Designing a minibinder against a DUF222 protein

The target is a DUF222 domain-containing protein from the Terrabacteria group, or possibly one domain of it. Its binding site lies across helices that mix nonpolar side chains with charged ones, including several arginines.

Target sequence: MLSRPTTAQILEDCRRELSEVVAPALSDEAAAVSLAMLDEVLRNCAVRASHEIAWMMEEIDSMTAYAAEVAETVEDDTAISTALATHRASLADSLHLDDVCISYSTAGHCLAEALGTARVGGSTDLLRRGRALLAERMEREDEIKGDWGFVGRG

Starting binder, 68 residues: MTKEEFLKLFKKLAKWTGDIEAKKMTKLYEKVIESGDDDDDDEFADDLAEDIISAYYDDIILLNIIER

Modelled complex:
């Protein structure tokens, strides 16, 4: 039997111990701030552990499809086509986290090259559609985290 | 934070994680803020910054803890 409870549940159990036992025992304010920051990271990890493989697999398809469309539309597609070839070479028939992360990172590289190419050589519509993929990713990240305490702050 | 301060942060995040997407998105952000002078480029730079911050939110928290 694979280990129980799940990784996400164990992380939540750790958070509960930190909040109920460790936090009340701290008298140092800097330590309490550090613990609150760690608790936020642990919470996000618990939510991510439930979703990240499935959601990375879905987004790989949308990122590479957009990159292929930009490559077919623009005259200078060299950077995109190179990134797409690297992505195809990185594919594995695997749901192991490290394999999925490699494929996701190479797909994200394709997206970055496609956005850059669309900005200088594509239409306004083509760039707007790529920016919409970033917005869709942001919505999913919001569902994972549920809290934006540090976003956009210096 | 200024655009230059964000760029420094994004370069640190890319180095810390070792992720190819982070490196390429950071490079794209750098190109846009250096060559962009219109409202569309400003909006695109904001989209890129929000994407990097959102994607690496936990890494930003960890960097702040480590550097304290």
């Amino acid at each position: 039997m694979l280990s129980r409870p799940t990784t996400a549940q164990i992380l939540e159990d750790c958070r509960r111990e930190l909040s109920e036992v460790v936090a009340p025992a701290l008298s140092d304010e800097a330590a309490a701030v550090s613990l609150a920051m760690l608790d936020e990271v642990l919470r996000n990890c618990a939510v991510r552990a439930s979703h990240e493989i499935a959601w990375m697999m879905e987004e790989i398809d949308s990122m590479t499809a957009y990159a292929a469309e930009v490559a077919e539309t623009v005259e200078d597609d060299t950077a995109i086509s190179t990134a797409l070839a690297t992505h195809r070479a990185s594919l594995a028939d695997s749901l192991h986290l490290d394999d999925v992360c490699i494929s996701y990172s190479t797909a994200g590289h394709c997206l970055a090259e496609a956005l850059g190419t669309a900005r200088v050589g594509g239409s306004t519509d083509l760039l707007r559609r790529g920016r919409a993929l970033l917005a869709e990713r942001m919505e999913r990240e919001d569902e994972i985290k549920g809290d934006w305490g540090f976003v956009g702050r210096g | 934070m200024t655009k230059e301060e964000f760029l420094k942060l994004f370069k640190k995040l890319a180095k810390w994680t070792g992720d190819i997407e982070a490196k390429k998105m950071t490079k794209l952000y750098e190109k846009v803020i250096e060559s962009g002078d219109d409202d569309d480029d400003d909006e695109f730079a904001d989209d890129l910054a929000e994407d990097i911050i959102s994607a690496y939110y936990d890494d930003i928290i960890l960097l702040n803890i480590i550097e304290r």

All structures and binding changes described here are a model's predictions rather than experimental observations. Each mutant is made from the working design, the best so far, and compared with it. Substitutions are always in the binder, whose second and third helices supply most of the interface.

1. What does F44Y+A55P do? F44, in helix 3, packs against target L115, R119, L127 and R131, while A55 grazes E141. The mutant is a far poorer predicted binder, with no reliable placement on the target. Proline probably disrupts the helix, and tyrosine's hydroxyl may sit badly among leucines, but the effects cannot be separated.

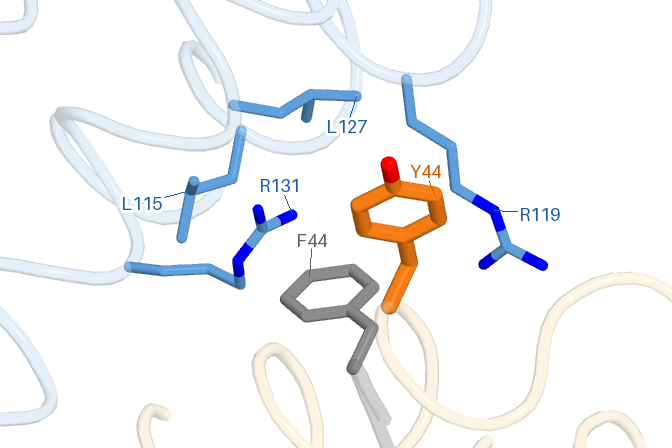
F44Y beside target L115, R119, L127 and R131, with the old side chain gray, the new one orange and target residues blue. Dashes in these pictures mark polar contacts in a single prediction; the discussion ignores those that don't recur across predictions.

2. How does I20L+K24R+I65F fare? In helix 2, I20 rests on target S105 and H109, and K24 on H109; late in helix 3, I65 meets M37 and L38. Predicted affinity decreases sharply, and the model cannot settle on a complex. Each substitution keeps its chemical class, so shape or bulk may be the problem.

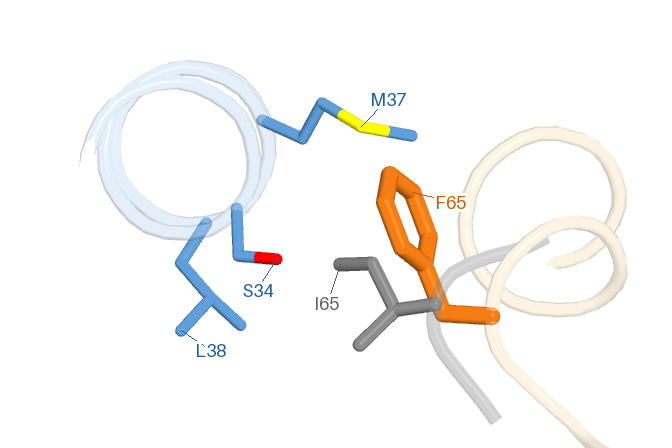
I65F near target S34, M37 and L38, with the mutant overlaid on the earlier pose.

3. What happens with E21D+K31E? Both are in helix 2, where E21 touches target G108 and forms a salt bridge with R137, and K31 only brushes R119. Predicted affinity is essentially unchanged. The shorter D21 gives up R137 but hydrogen-bonds to S105, which may compensate, although binder D19 loses its own bond there. E31 stays peripheral, and neither substitution is kept.

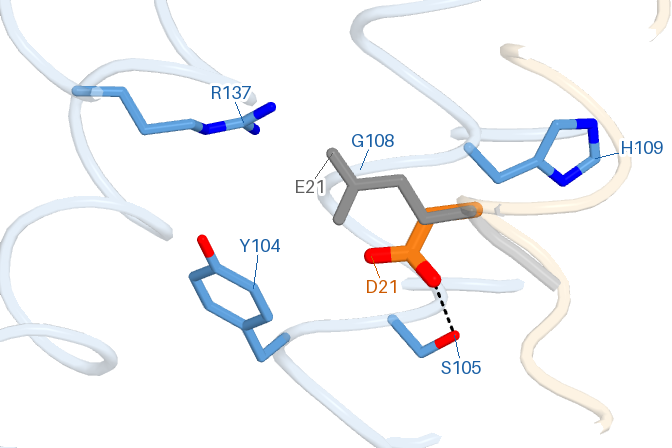
E21D with target S105, G108, H109 and R137.

4. And D19H+Y57D+I61L? D19, in a loop, hydrogen-bonds to target S105. In helix 3, Y57 lies against K145 and F150 and bonds to the backbone of G149 and F150, while I61 contacts M37, E40, V41 and F150. This is a much poorer predicted binder, lacking a dependable pose. Trading a broad aromatic ring for a small charge is one plausible cause.

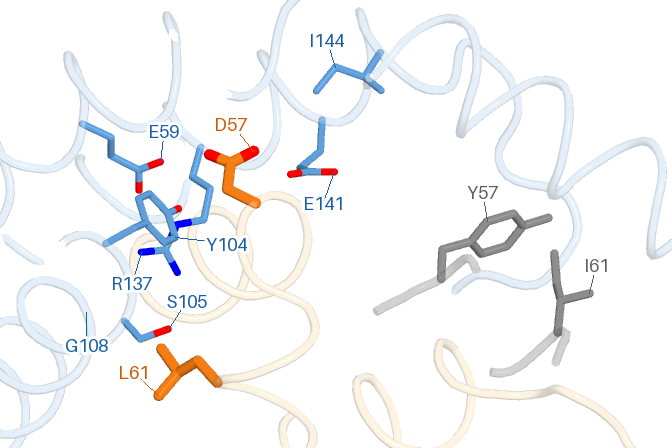
Y57D+I61L overlaid on the earlier pose, with target Y104, S105, R137, E141 and I144 among the residues drawn.

5. What comes of I20K+D47I+I65Y? I20 and I65 pack at opposite ends of the interface, on target S105 and H109 and on M37 and L38, and D47 in helix 3 pairs with R131. Predicted affinity decreases greatly, with no convincing complex. Isoleucine cannot form the salt bridge, and the other substitutions put polar groups where hydrocarbon was packed; any could contribute.

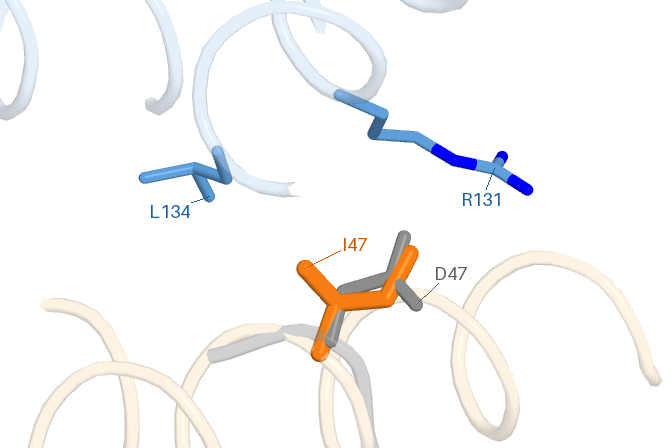
D47I beside target R131 and L134.

6. What about D47S+R68Y? D47 makes the salt bridge to target R131, and the terminal R68 hydrogen-bonds to S34 and the backbone of A30. The result is a far poorer predicted binder whose position is uncertain. Serine is polar but uncharged, so the charge at 47 may matter, though losing the arginine could equally be responsible.

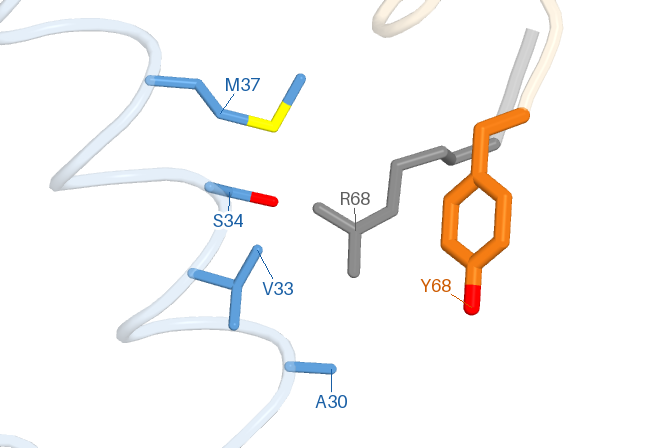
R68Y near target A30, S34 and M37, overlaid on the earlier pose.

7. How does E50P+I61Q+R68V compare? In helix 3, E50 leans on target M138 and I61 covers the patch around M37 and V41, while R68 bonds to A30 and S34. Predicted affinity decreases steeply, and no trustworthy pose emerges. Proline lacks the backbone NH a helix needs, glutamine suits a greasy patch poorly, and valine's side chain cannot hydrogen-bond, so all are suspects.

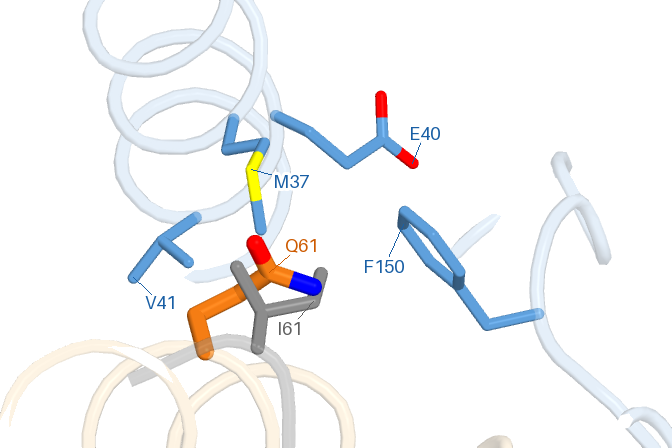
I61Q with target M37, E40, V41 and F150, overlaid on the earlier pose.

8. What is the effect of K31W+G36W+Y57L? K31 and the loop residue G36 scarcely reach target R119, whereas Y57 engages K145, G149 and F150. The mutant is a much poorer predicted binder and cannot be placed with confidence. Leucine lacks tyrosine's ring and hydroxyl, and tryptophan may strain a loop built around glycine.

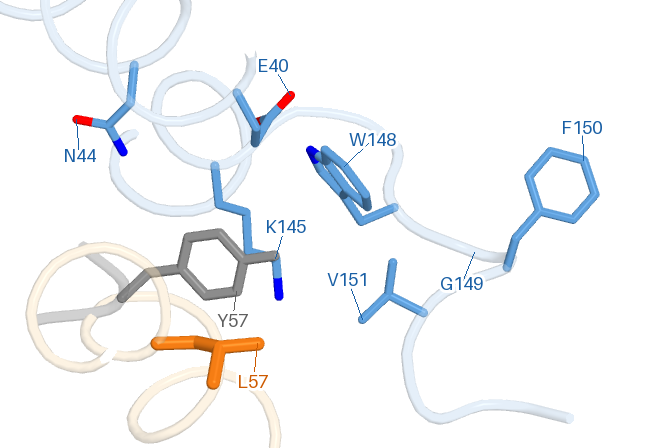
Y57L with target K145, W148, G149 and F150.

9. Where does F44M+N64L lead? F44 sits among target L115, R119, L127 and R131, and N64, further along helix 3, just reaches M37. Predicted affinity decreases by a large margin. M44 keeps its neighbors except R131, and L64 now packs on M37. A flexible chain may fill the space less well than a ring, but these modest contact changes hardly explain so large a loss.

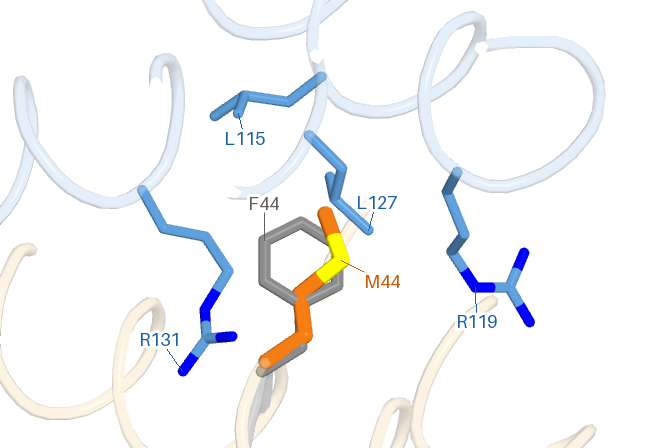
F44M among target L115, R119, L127 and R131.

10. What does E21Q+K31D change? E21 contacts target G108 and pairs with R137, while K31 is on the fringe near R119. This is about as good a predicted binder as the working design, which stays in place. Q21 hydrogen-bonds to R137 and S105, and D31 remains marginal. Position 21 apparently can do without a negative charge.

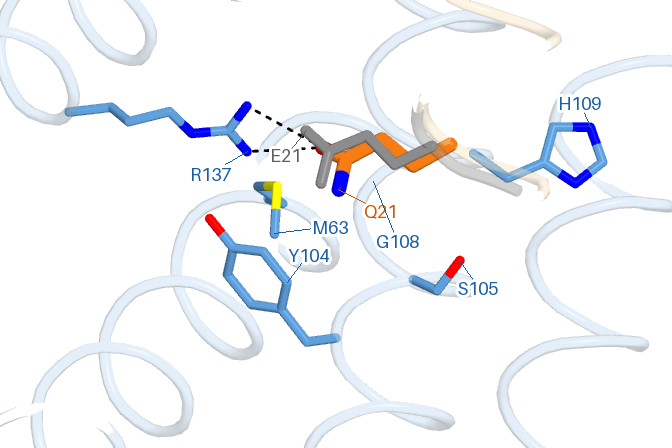
E21Q with target S105, G108, H109 and R137.

11. How does L28T+K31Q turn out? L28, in helix 2, packs on target A112, L115 and G116, and K31 makes only glancing contact with R119. Predicted affinity decreases heavily, leaving the pose unresolved. Since position 31 has tolerated acidic residues, the likelier cause is threonine, which is shorter, more polar and less helix-friendly than leucine.

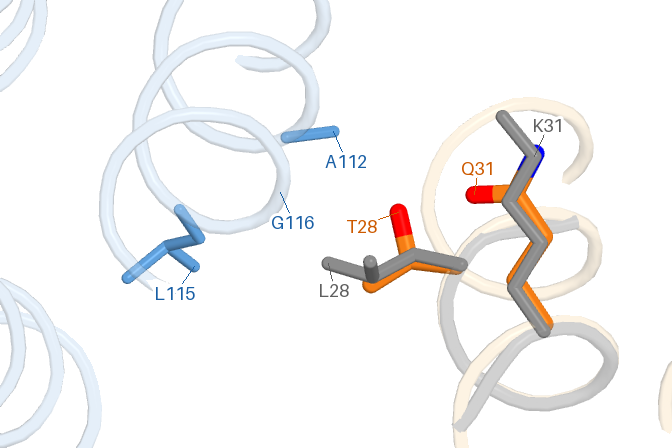
L28T+K31Q overlaid on the earlier pose, with target A112, L115 and G116.

12. What follows from D51F+A55K? In the middle of helix 3, D51 touches target L134 and forms a salt bridge with R137, while A55 barely meets E141. The mutant is a better predicted binder and becomes the working design. F51 packs on L134 and R137, and K55 reaches Y104, though it lies near the like charge of R137. Added packing seems to outweigh the lost salt bridge, but the credit cannot be divided.

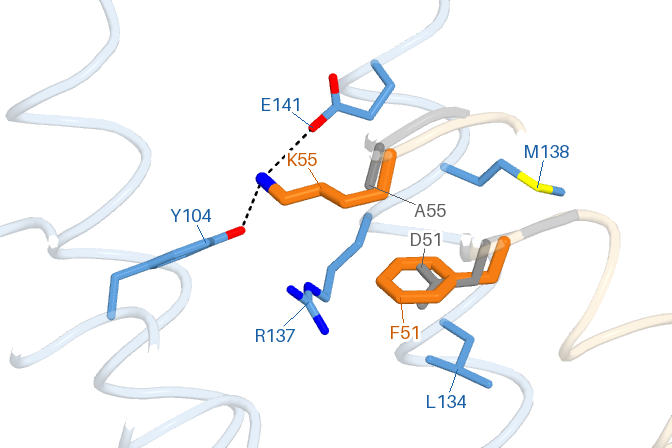
D51F+A55K with target Y104, L134, R137, M138 and E141.

13. What happens with K24T+Y57Q+R68V? In the working design, K24 rests on target H109, Y57 rests on K145, and R68 bonds to the backbone of A30. Predicted affinity decreases sharply, and the binder adopts a different pose. T24 touches G108 and H109 and bonds to the backbone of S105, but Q57 and V68 make no lasting contact. Loosening that end of helix 3 may allow the shift.

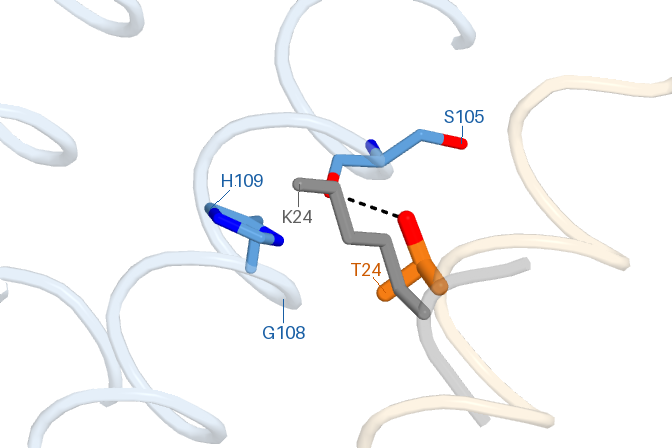
K24T with target S105, G108 and H109, the old binder overlaid on the new pose.

14. And K24L+L28Q+K55L? K24 packs on target H109, L28 on L115, and K55 on Y104, close to R137. This is a far poorer predicted binder. L24 retains H109, Q28 exchanges its packing for a bond to the backbone of A112, and L55 only skims R137 and E141. As with threonine, a polar residue at 28 may be costly, though the lost Y104 contact could also count.

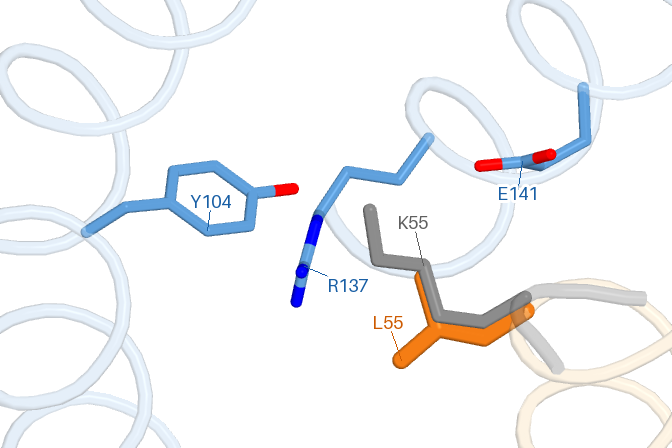
K55L near target Y104, R137 and E141.

15. How does S35T+S54K+D58V fare? S35, in helix 2, hydrogen-bonds to target R119. In helix 3, S54 touches M138 and makes a backbone bond to K145, while D58 bonds to N44 and pairs with R48. Predicted affinity increases, making this the working design. T35 keeps its bond, K54 forms a salt bridge with D142, V58 packs on V41 and N44, and binder K55 now touches E141. The new charge pair and nonpolar contact may both help.

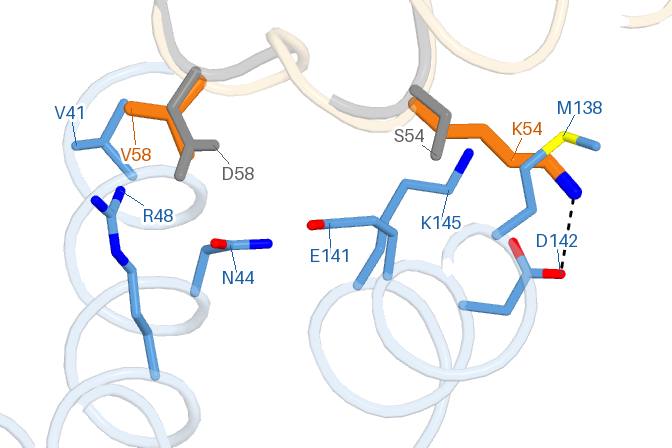
S54K+D58V with target V41, N44, R48, M138, D142 and K145.

16. What comes of E43K+F44D+E50Q? E43, in helix 3, pairs with target R131, F44 packs into the patch around L115 and L127, and E50 touches M138. The mutant is a poorer predicted binder. K43 has no stable partner, Q50 barely reaches M138, and D44 pairs with R131 while binder D47 loses that salt bridge. The new charge pair probably cannot repay the lost packing and salt bridges.

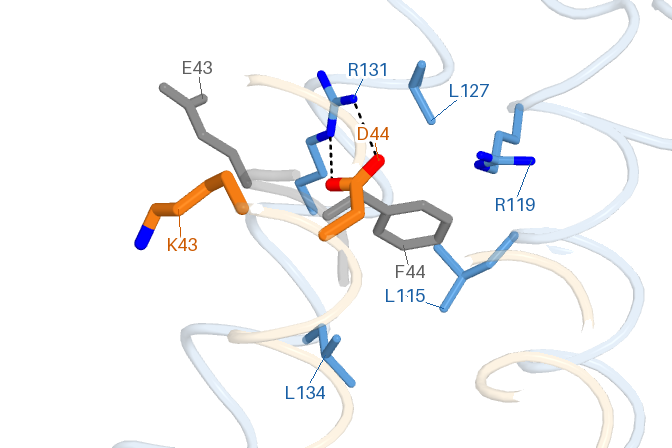
E43K+F44D with target L115, R119, L127, R131 and L134.

17. What does F51D+V58D do? It restores the starting aspartates where F51 packs on target L134, R137 and M138, and V58 on V41 and N44. Predicted affinity decreases, so the working design stands. D51 regains the R137 salt bridge, but D58 only grazes K145, and binder K54 and K55 lose packing contacts. This supports nonpolar side chains at the two positions together, without showing which matters more.

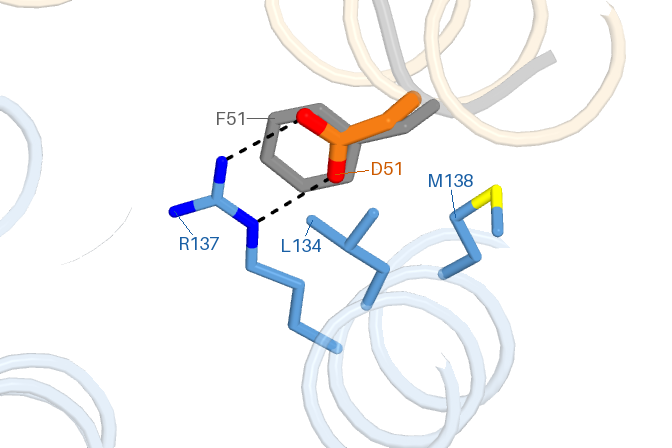
F51D beside target L134, R137 and M138.

The best design overall is mutant 15, carrying S35T+D51F+S54K+A55K+D58V. It is a far better predicted binder than the start, with a confidently modelled interface.

Final sequence: MTKEEFLKLFKKLAKWTGDIEAKKMTKLYEKVIETGDDDDDDEFADDLAEFIIKKYYVDIILLNIIER

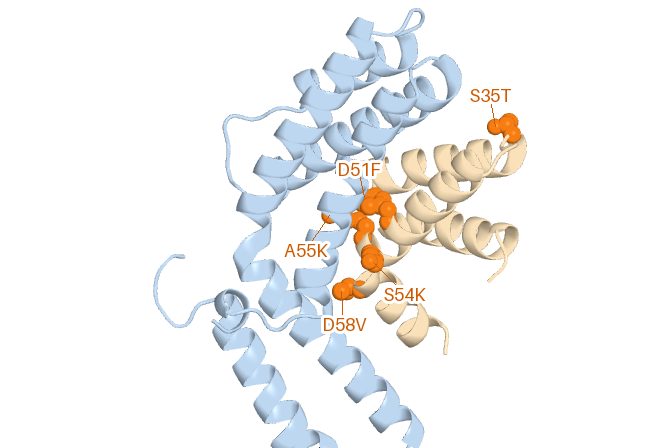
The final complex, with the target pale blue, the binder pale orange and side chains that differ from the start as orange spheres.

What does this target want from a binder? Every mutant combines substitutions, so single-position lessons are inferences. The predictions favor a nonpolar stripe along helix 3: F44 against target L115 and L127, F51 against L134, R137 and M138, and V58, I61 and I65 over M37, L38 and V41. Helix 2 adds I20 near target H109 and L28 on A112 and L115.

Around this packing, they favor matched charges: binder D41 for target R119, E43 and D47 for R131, and K54 and K55 for D142 and E141. Tyrosine at 57 and arginine at 68 appear worth keeping for their contacts with target E40 and K145 and with S34, while 21 and 31 tolerate some polar swaps. The predictions disfavor mutants with proline in helix 3, polar residues at 28, aromatics at 65, or replacements for F44, D47 or Y57.